Q: The target is a YjgF-like protein from Dikarya: MYVDCHPCSTRECDEALTKHQTSHRPPAYPSSHPPPTPTHPSLPPRLTTTNPPQSQAIIAGPQIFVSGQIPADNSGALIEGSIADKTKQCCENIVGILTEAGVGIDKVIKCNVFLDDMANFAEMNAVYETYFAHKPARSCVAVKQLPKGVPVEIECIAYTGEWSGARL

The starting binder is this nanobody, with both chains numbered sequentially: ELQLVESGGGLVQAGGSLTVSCAASGDVFKIVKMGWSRQAPGKERELVAEINRYGSTNYADTVKGRFTISRDNAKNTLYLQMNSLKPEDTAMYYCAALARRGRNVEDHWGQGTQVTVSG

Predicted structure:
């Protein structure tokens, strides 16, 4: 089942944003950096300039889960153009969401790429690789339909940012 | 570039209070989170407090209830109000910022301000 909430434009998902603020727990990090005891950020309904009906991202433990990004700009308008242009917009939306949360795109560990047709794979992948040069784990699949008839949607999981100069 | 300058350190008696400040200048619009760390002689630097751009705060257990982090966005200044100071709080206090750089973030550090708690 594919949720019809769009990261930049739908109004209905916004009311669900507060669900995760009360479930904070200290994470255990599996990295070479010593784990801080981070406070999980409050649900950030202001991660975008539009008021989307659902969370653009949810932080749980040491991870941030980014909702699927369709090729819509910050106003929620679908962009026109090639598969490359649309893939770029999805990736830029991910960059914006992550950096607002203090997380670089180089911290992404998993991506799911959804296409409406695998014929678009090579054009999508040429752009995708410029954003995800560190090669996170990936699934890429063709699906029957995507929201608003878009040809591409991308979701990801990343580690939350840490202070590199401070260790506990 | 982004610059962080701490001030307000000094000598204070145990049980006393002190506020340290950090003035941020340059590319301040790139900042997504700020914080304070400290380093006592012979110890590793440790995170003391942090505040994100939405005002959400986090504190080390050793300072909870005694220290308050805040910021003035109009002056681009971060504060750490330290109350009920103990000799164990003696350290160099560093201002830190996480700032956007392209598609990533990077941390920036000030030069530090010394806080010495006698007593």

A: Every structure and binding outcome here comes from computation rather than measurement.

Q: How does A97L/N104I, in the binder's CDR3, affect the favourability of binding?

A: It is predicted to go down sharply. Binder A97 only grazes target W163, while N104 rests against target G104 and D106 and hydrogen-bonds to the backbone of target I105 and D106. The variant cannot be placed reliably. Isoleucine cannot make those side-chain bonds and leucine may crowd its surroundings, so either could be responsible. The starting design remains the template, the best so far and the base for further replacements.

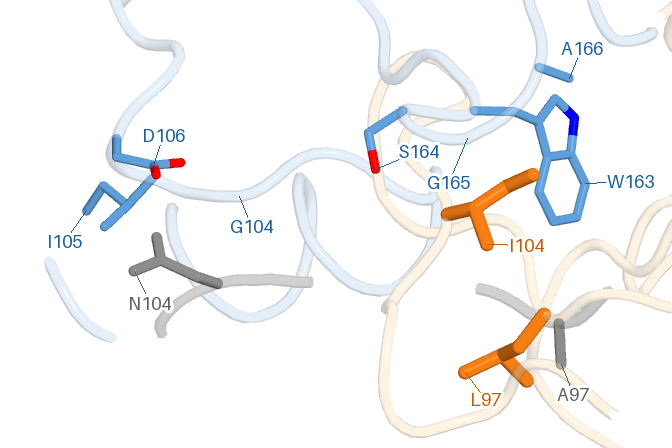
A97L/N104I near target G104, I105, D106 and W163, with old side chains gray, new ones orange and target residues blue. Throughout, dashed lines are the polar contacts of just the one model drawn; only those that persist from model to model count as bonds in the text.

Q: After A96S, also in CDR3, does the binder attach better?

A: No, it is predicted to attach far less well, so the template stays. Binder A96 sets its methyl group against target W163, and with serine no convincing complex emerges. A hydroxyl is probably costly to bury beside that aromatic ring.

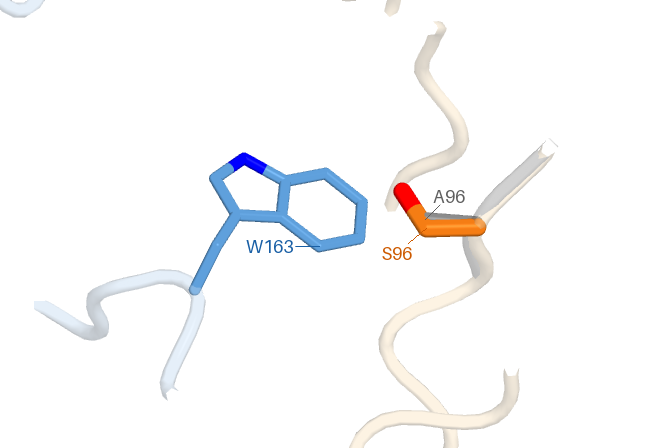
A96S beside target W163.

Q: What happens to affinity when S56D/N104Y is introduced?

A: Predicted affinity rises, and this variant becomes the template. In CDR2, S56 has no lasting contact, and D56 just brushes target P38. In CDR3, Y104 gives up the asparagine's hydrogen bonds and lies against target I105 and D106. Its broad ring may compensate by covering more surface, but the gain cannot be assigned to either replacement alone.

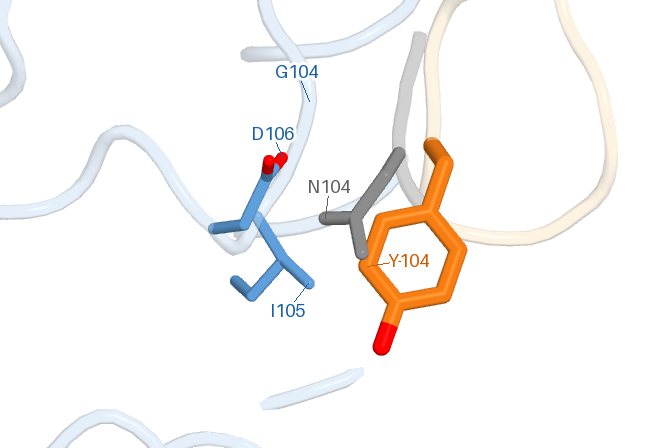
N104Y with target G104, I105 and D106.

Q: Characterise the binding outcome of E50Y/L98M.

A: Predicted binding is about unchanged, and neither replacement is kept. In CDR2, E50 hydrogen-bonds to target W163, whereas Y50 presses against it. In CDR3, M98 retains leucine's contact with that tryptophan and adds target G102. The binder also shifts, and its D107 no longer rests on target S164, so gains and losses may cancel.

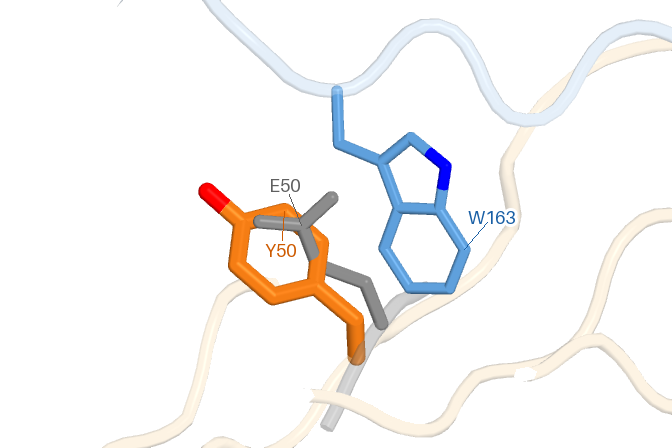
E50Y next to target W163.

Q: What happens to binding if we go with V105S in CDR3?

A: It gets much weaker in the prediction, so valine stays. Binder V105 nestles against target T99, G102, V103 and G104, where a helix gives way to a loop. The serine variant finds no dependable position, plausibly because a small polar side chain cannot fill that patch as valine's branched hydrocarbon does.

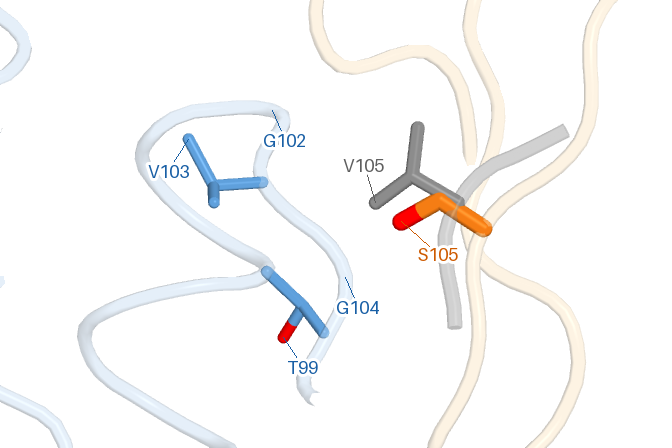
V105S among target T99, G102, V103 and G104.

Q: How is the favourability of binding affected by G55L in CDR2?

A: It is computed to be essentially unaffected. Neither glycine nor leucine touches the target consistently here, which probably explains why the extra bulk matters so little. The template keeps G55.

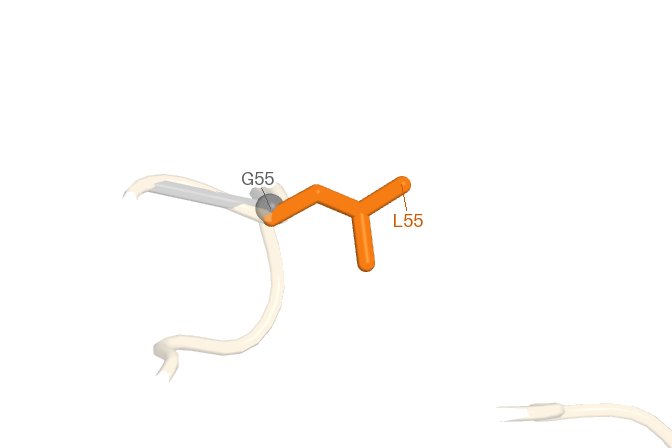
G55L, with no target residue close enough to be drawn.

Q: Does the binder attach better after Y104A?

A: No, it is expected to attach much less well, and tyrosine is retained. The ring lies on target I105 and D106, and cutting it back to a methyl leaves no trustworthy model of the complex. Alanine offers neither tyrosine's surface nor asparagine's hydrogen bonds, suggesting that this position needs one or the other.

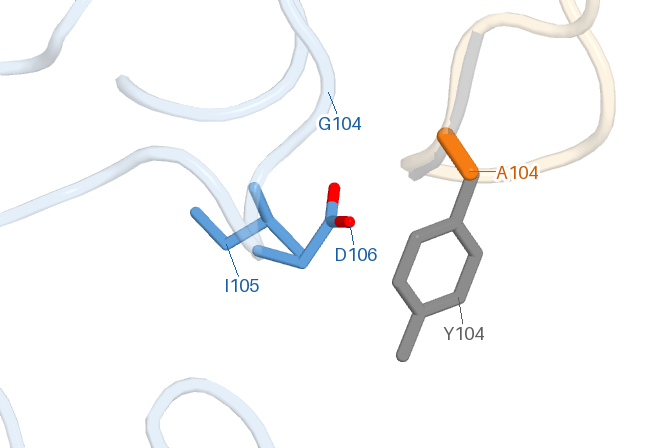
Y104A alongside target G104, I105 and D106.

Q: What happens to affinity when K33I is introduced into CDR1?

A: Modelled affinity rises, making this the new template. Both side chains touch target W163, but isoleucine may give the ring a firmer nonpolar neighbour without bringing a charge. The binder also repositions: its framework W109 gains contact with target G165, while its V32 leaves target G102. The benefit may therefore extend beyond the replaced residue.

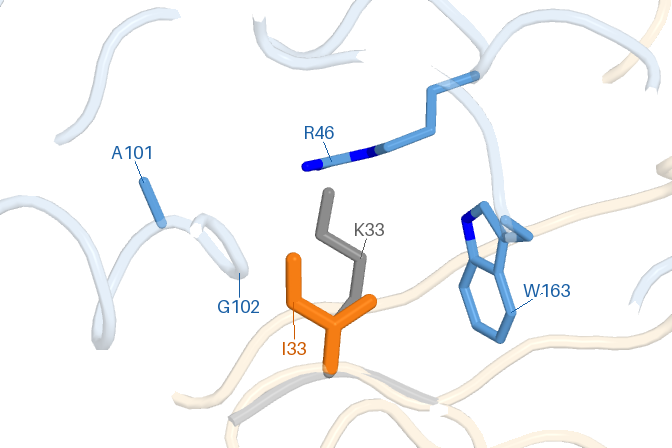
K33I with target R46, A101, G102 and W163.

Q: Characterise the binding outcome of I33R/Y54R.

A: Binding is predicted to be impaired, so the template stands. Binder R33 still meets target W163, in a shifted complex, but puts a charge back where isoleucine was. In CDR2, Y54 hydrogen-bonds to target E100, whereas R54 finds no steady partner, despite being opposite in charge to that glutamate. Either replacement could account for the decline.

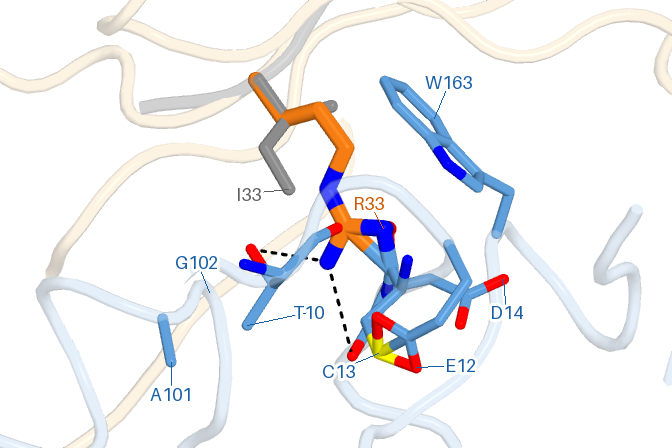
I33R near target E12, D14, G102 and W163.

Q: What happens to binding with R103I in CDR3?

A: Predicted binding gets far weaker, and arginine stays. Binder R103 lies against target V95, I105 and Y131, pairs backbone to backbone with target I105, and hydrogen-bonds to the backbone of target T130. Isoleucine preserves all of this except the T130 bond, and the binder moves. That points to arginine's long reach and polar tip as important.

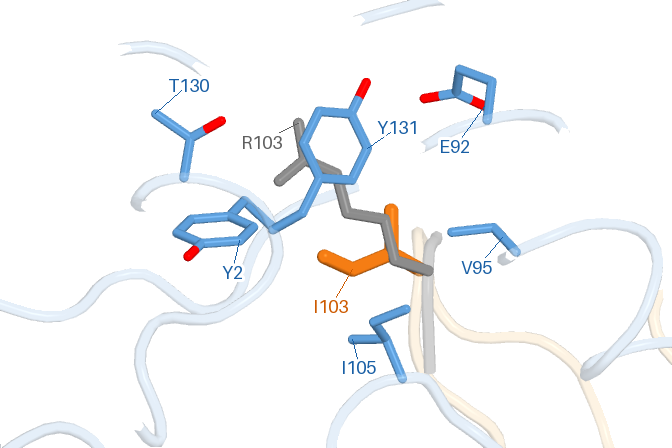
R103I among target V95, I105, T130 and Y131.

Q: How does R103Y affect the favourability of binding?

A: It goes down steeply in the prediction, leaving the template as it is. No reliable arrangement emerges, so the tyrosine's contacts are unknown. Although it can donate a hydrogen bond, its rigid ring may be unable to follow arginine's path past target V95 and Y131 to the T130 backbone.

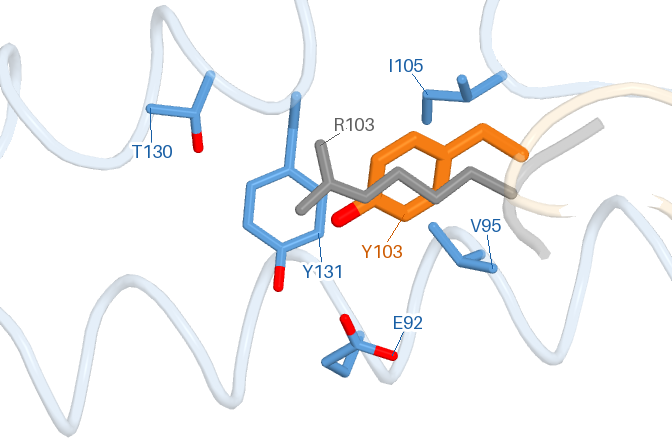
R103Y with target E92, V95, I105, T130 and Y131.

Q: After G35M in CDR1, does the binder attach better?

A: No, it is predicted to attach far less well, so glycine is kept. Binder G35 only skims target W163, yet the methionine variant has no well-defined placement. Glycine's value may be the room it leaves for the tryptophan or for neighbouring binder side chains.

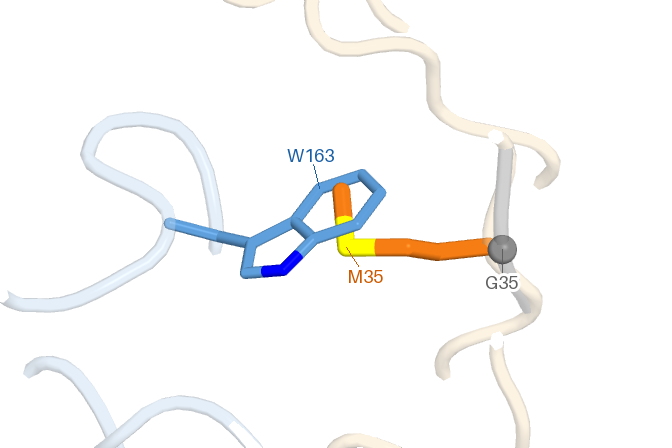
G35M beside target W163.

Q: What happens to affinity when R53K is introduced into CDR2?

A: Computed affinity holds roughly steady, and the template keeps arginine. Both side chains form a salt bridge with target E100, so positive charge seems to matter more than its exact shape. The binder shifts and its W109 loses contact with target G165, at no evident net cost.

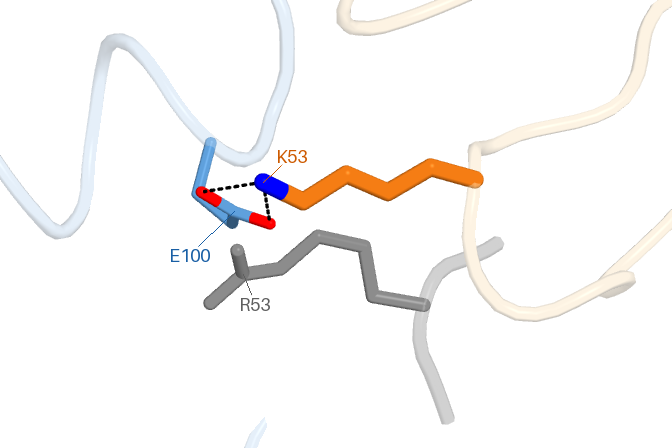
R53K next to target E100.

Q: Characterise the binding outcome of L98K in CDR3.

A: Predicted binding improves, and this variant becomes the template. Leucine touches only target W163. With the binder repositioned, lysine keeps that contact, adds target G102 and hydrogen-bonds to the backbone of target E162. Its hydrocarbon stem probably stands in for leucine, while its amino tip supplies a polar anchor that neither leucine nor methionine offers.

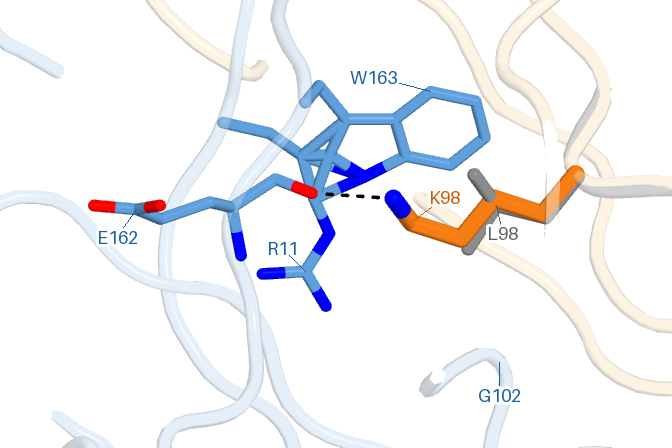
L98K with target R11, G102, E162 and W163.

Q: What happens to binding if we go with K98W/R103M?

A: It is expected to get much weaker, and both replacements are dropped. The variant cannot be positioned with confidence. Binder K98 and R103 reach the target backbone at E162 and T130, respectively. Tryptophan may be too bulky for the first role, and methionine lacks a side-chain donor for the second, but their effects cannot be separated here.

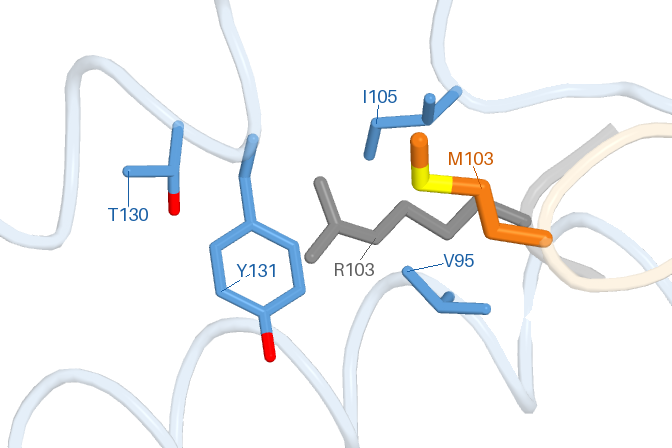
R103M near target V95, I105, T130 and Y131.

Q: With K98 in the template, how does R103I affect the favourability of binding?

A: Again it is predicted to go down sharply, so R103 remains. As before, isoleucine keeps the contacts with target V95, I105 and Y131 but misses T130. This time the binder's shift also breaks its hydrogen bonds from E50 to target W163 and from K98 to target E162, and its Y54 stops resting on target E100. The arginine appears to help align the whole interface.

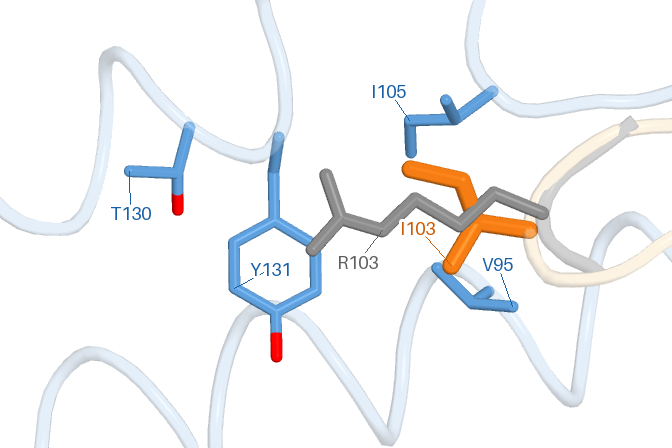
R103I alongside target V95, I105, T130 and Y131.

Q: Does the binder attach better after K98S?

A: No, modelled attachment is far weaker, and lysine stays. The variant yields no credible complex. Serine is polar, but is probably too short to lie along target G102 and W163 or to reach the E162 backbone as lysine does.

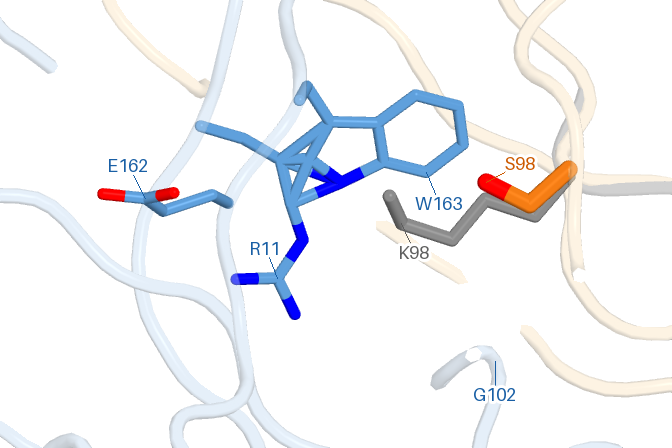
K98S near target R11, G102, E162 and W163.

Q: Which design comes out best overall?

A: The one carrying K33I/S56D/L98K/N104Y. It has a confidently modelled interface and is predicted to bind far better than the start.

Its sequence is: ELQLVESGGGLVQAGGSLTVSCAASGDVFKIVIMGWSRQAPGKERELVAEINRYGDTNYADTVKGRFTISRDNAKNTLYLQMNSLKPEDTAMYYCAAKARRGRYVEDHWGQGTQVTVSG

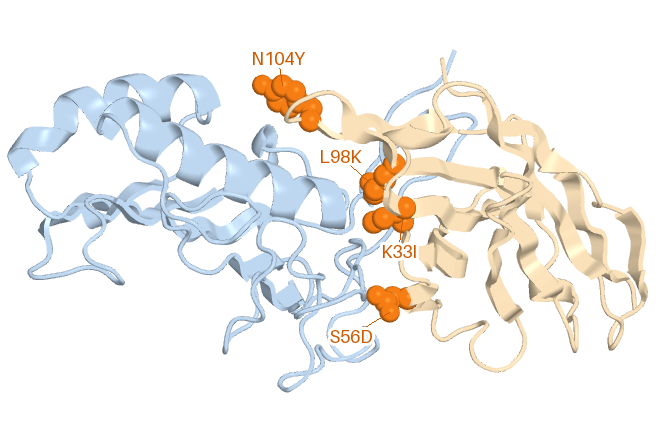
The whole final complex, with the target pale blue, the binder pale orange and side chains that differ from the start as orange spheres.

Q: What does this target want from a binder?

A: The predictions favour a close, largely nonpolar fit around target W163. Binder I33, A96, W109 and the stem of K98 line it, E50 supplies a hydrogen bond, and G35 seems to leave necessary room. At binder position 98, the best side chain tried is long and ends in a donor that reaches the target backbone.

They also favour CDR3 lying along target residues 99 to 106. That calls for arginine at binder position 103 to reach target T130, a substantial side chain such as tyrosine at 104, and nonpolar valine at 105. Target E100 is served by either arginine or lysine at binder position 53, together with a hydrogen bond from binder Y54. Binder position 55 tolerates leucine, and the separate worth of D56 is unknown.

The binder replacements to avoid, according to the predictions, are bulk at 35, serine at 96, 98 or 105, alanine at 104, and loss of arginine at 103, even to a side chain that preserves most of its contacts.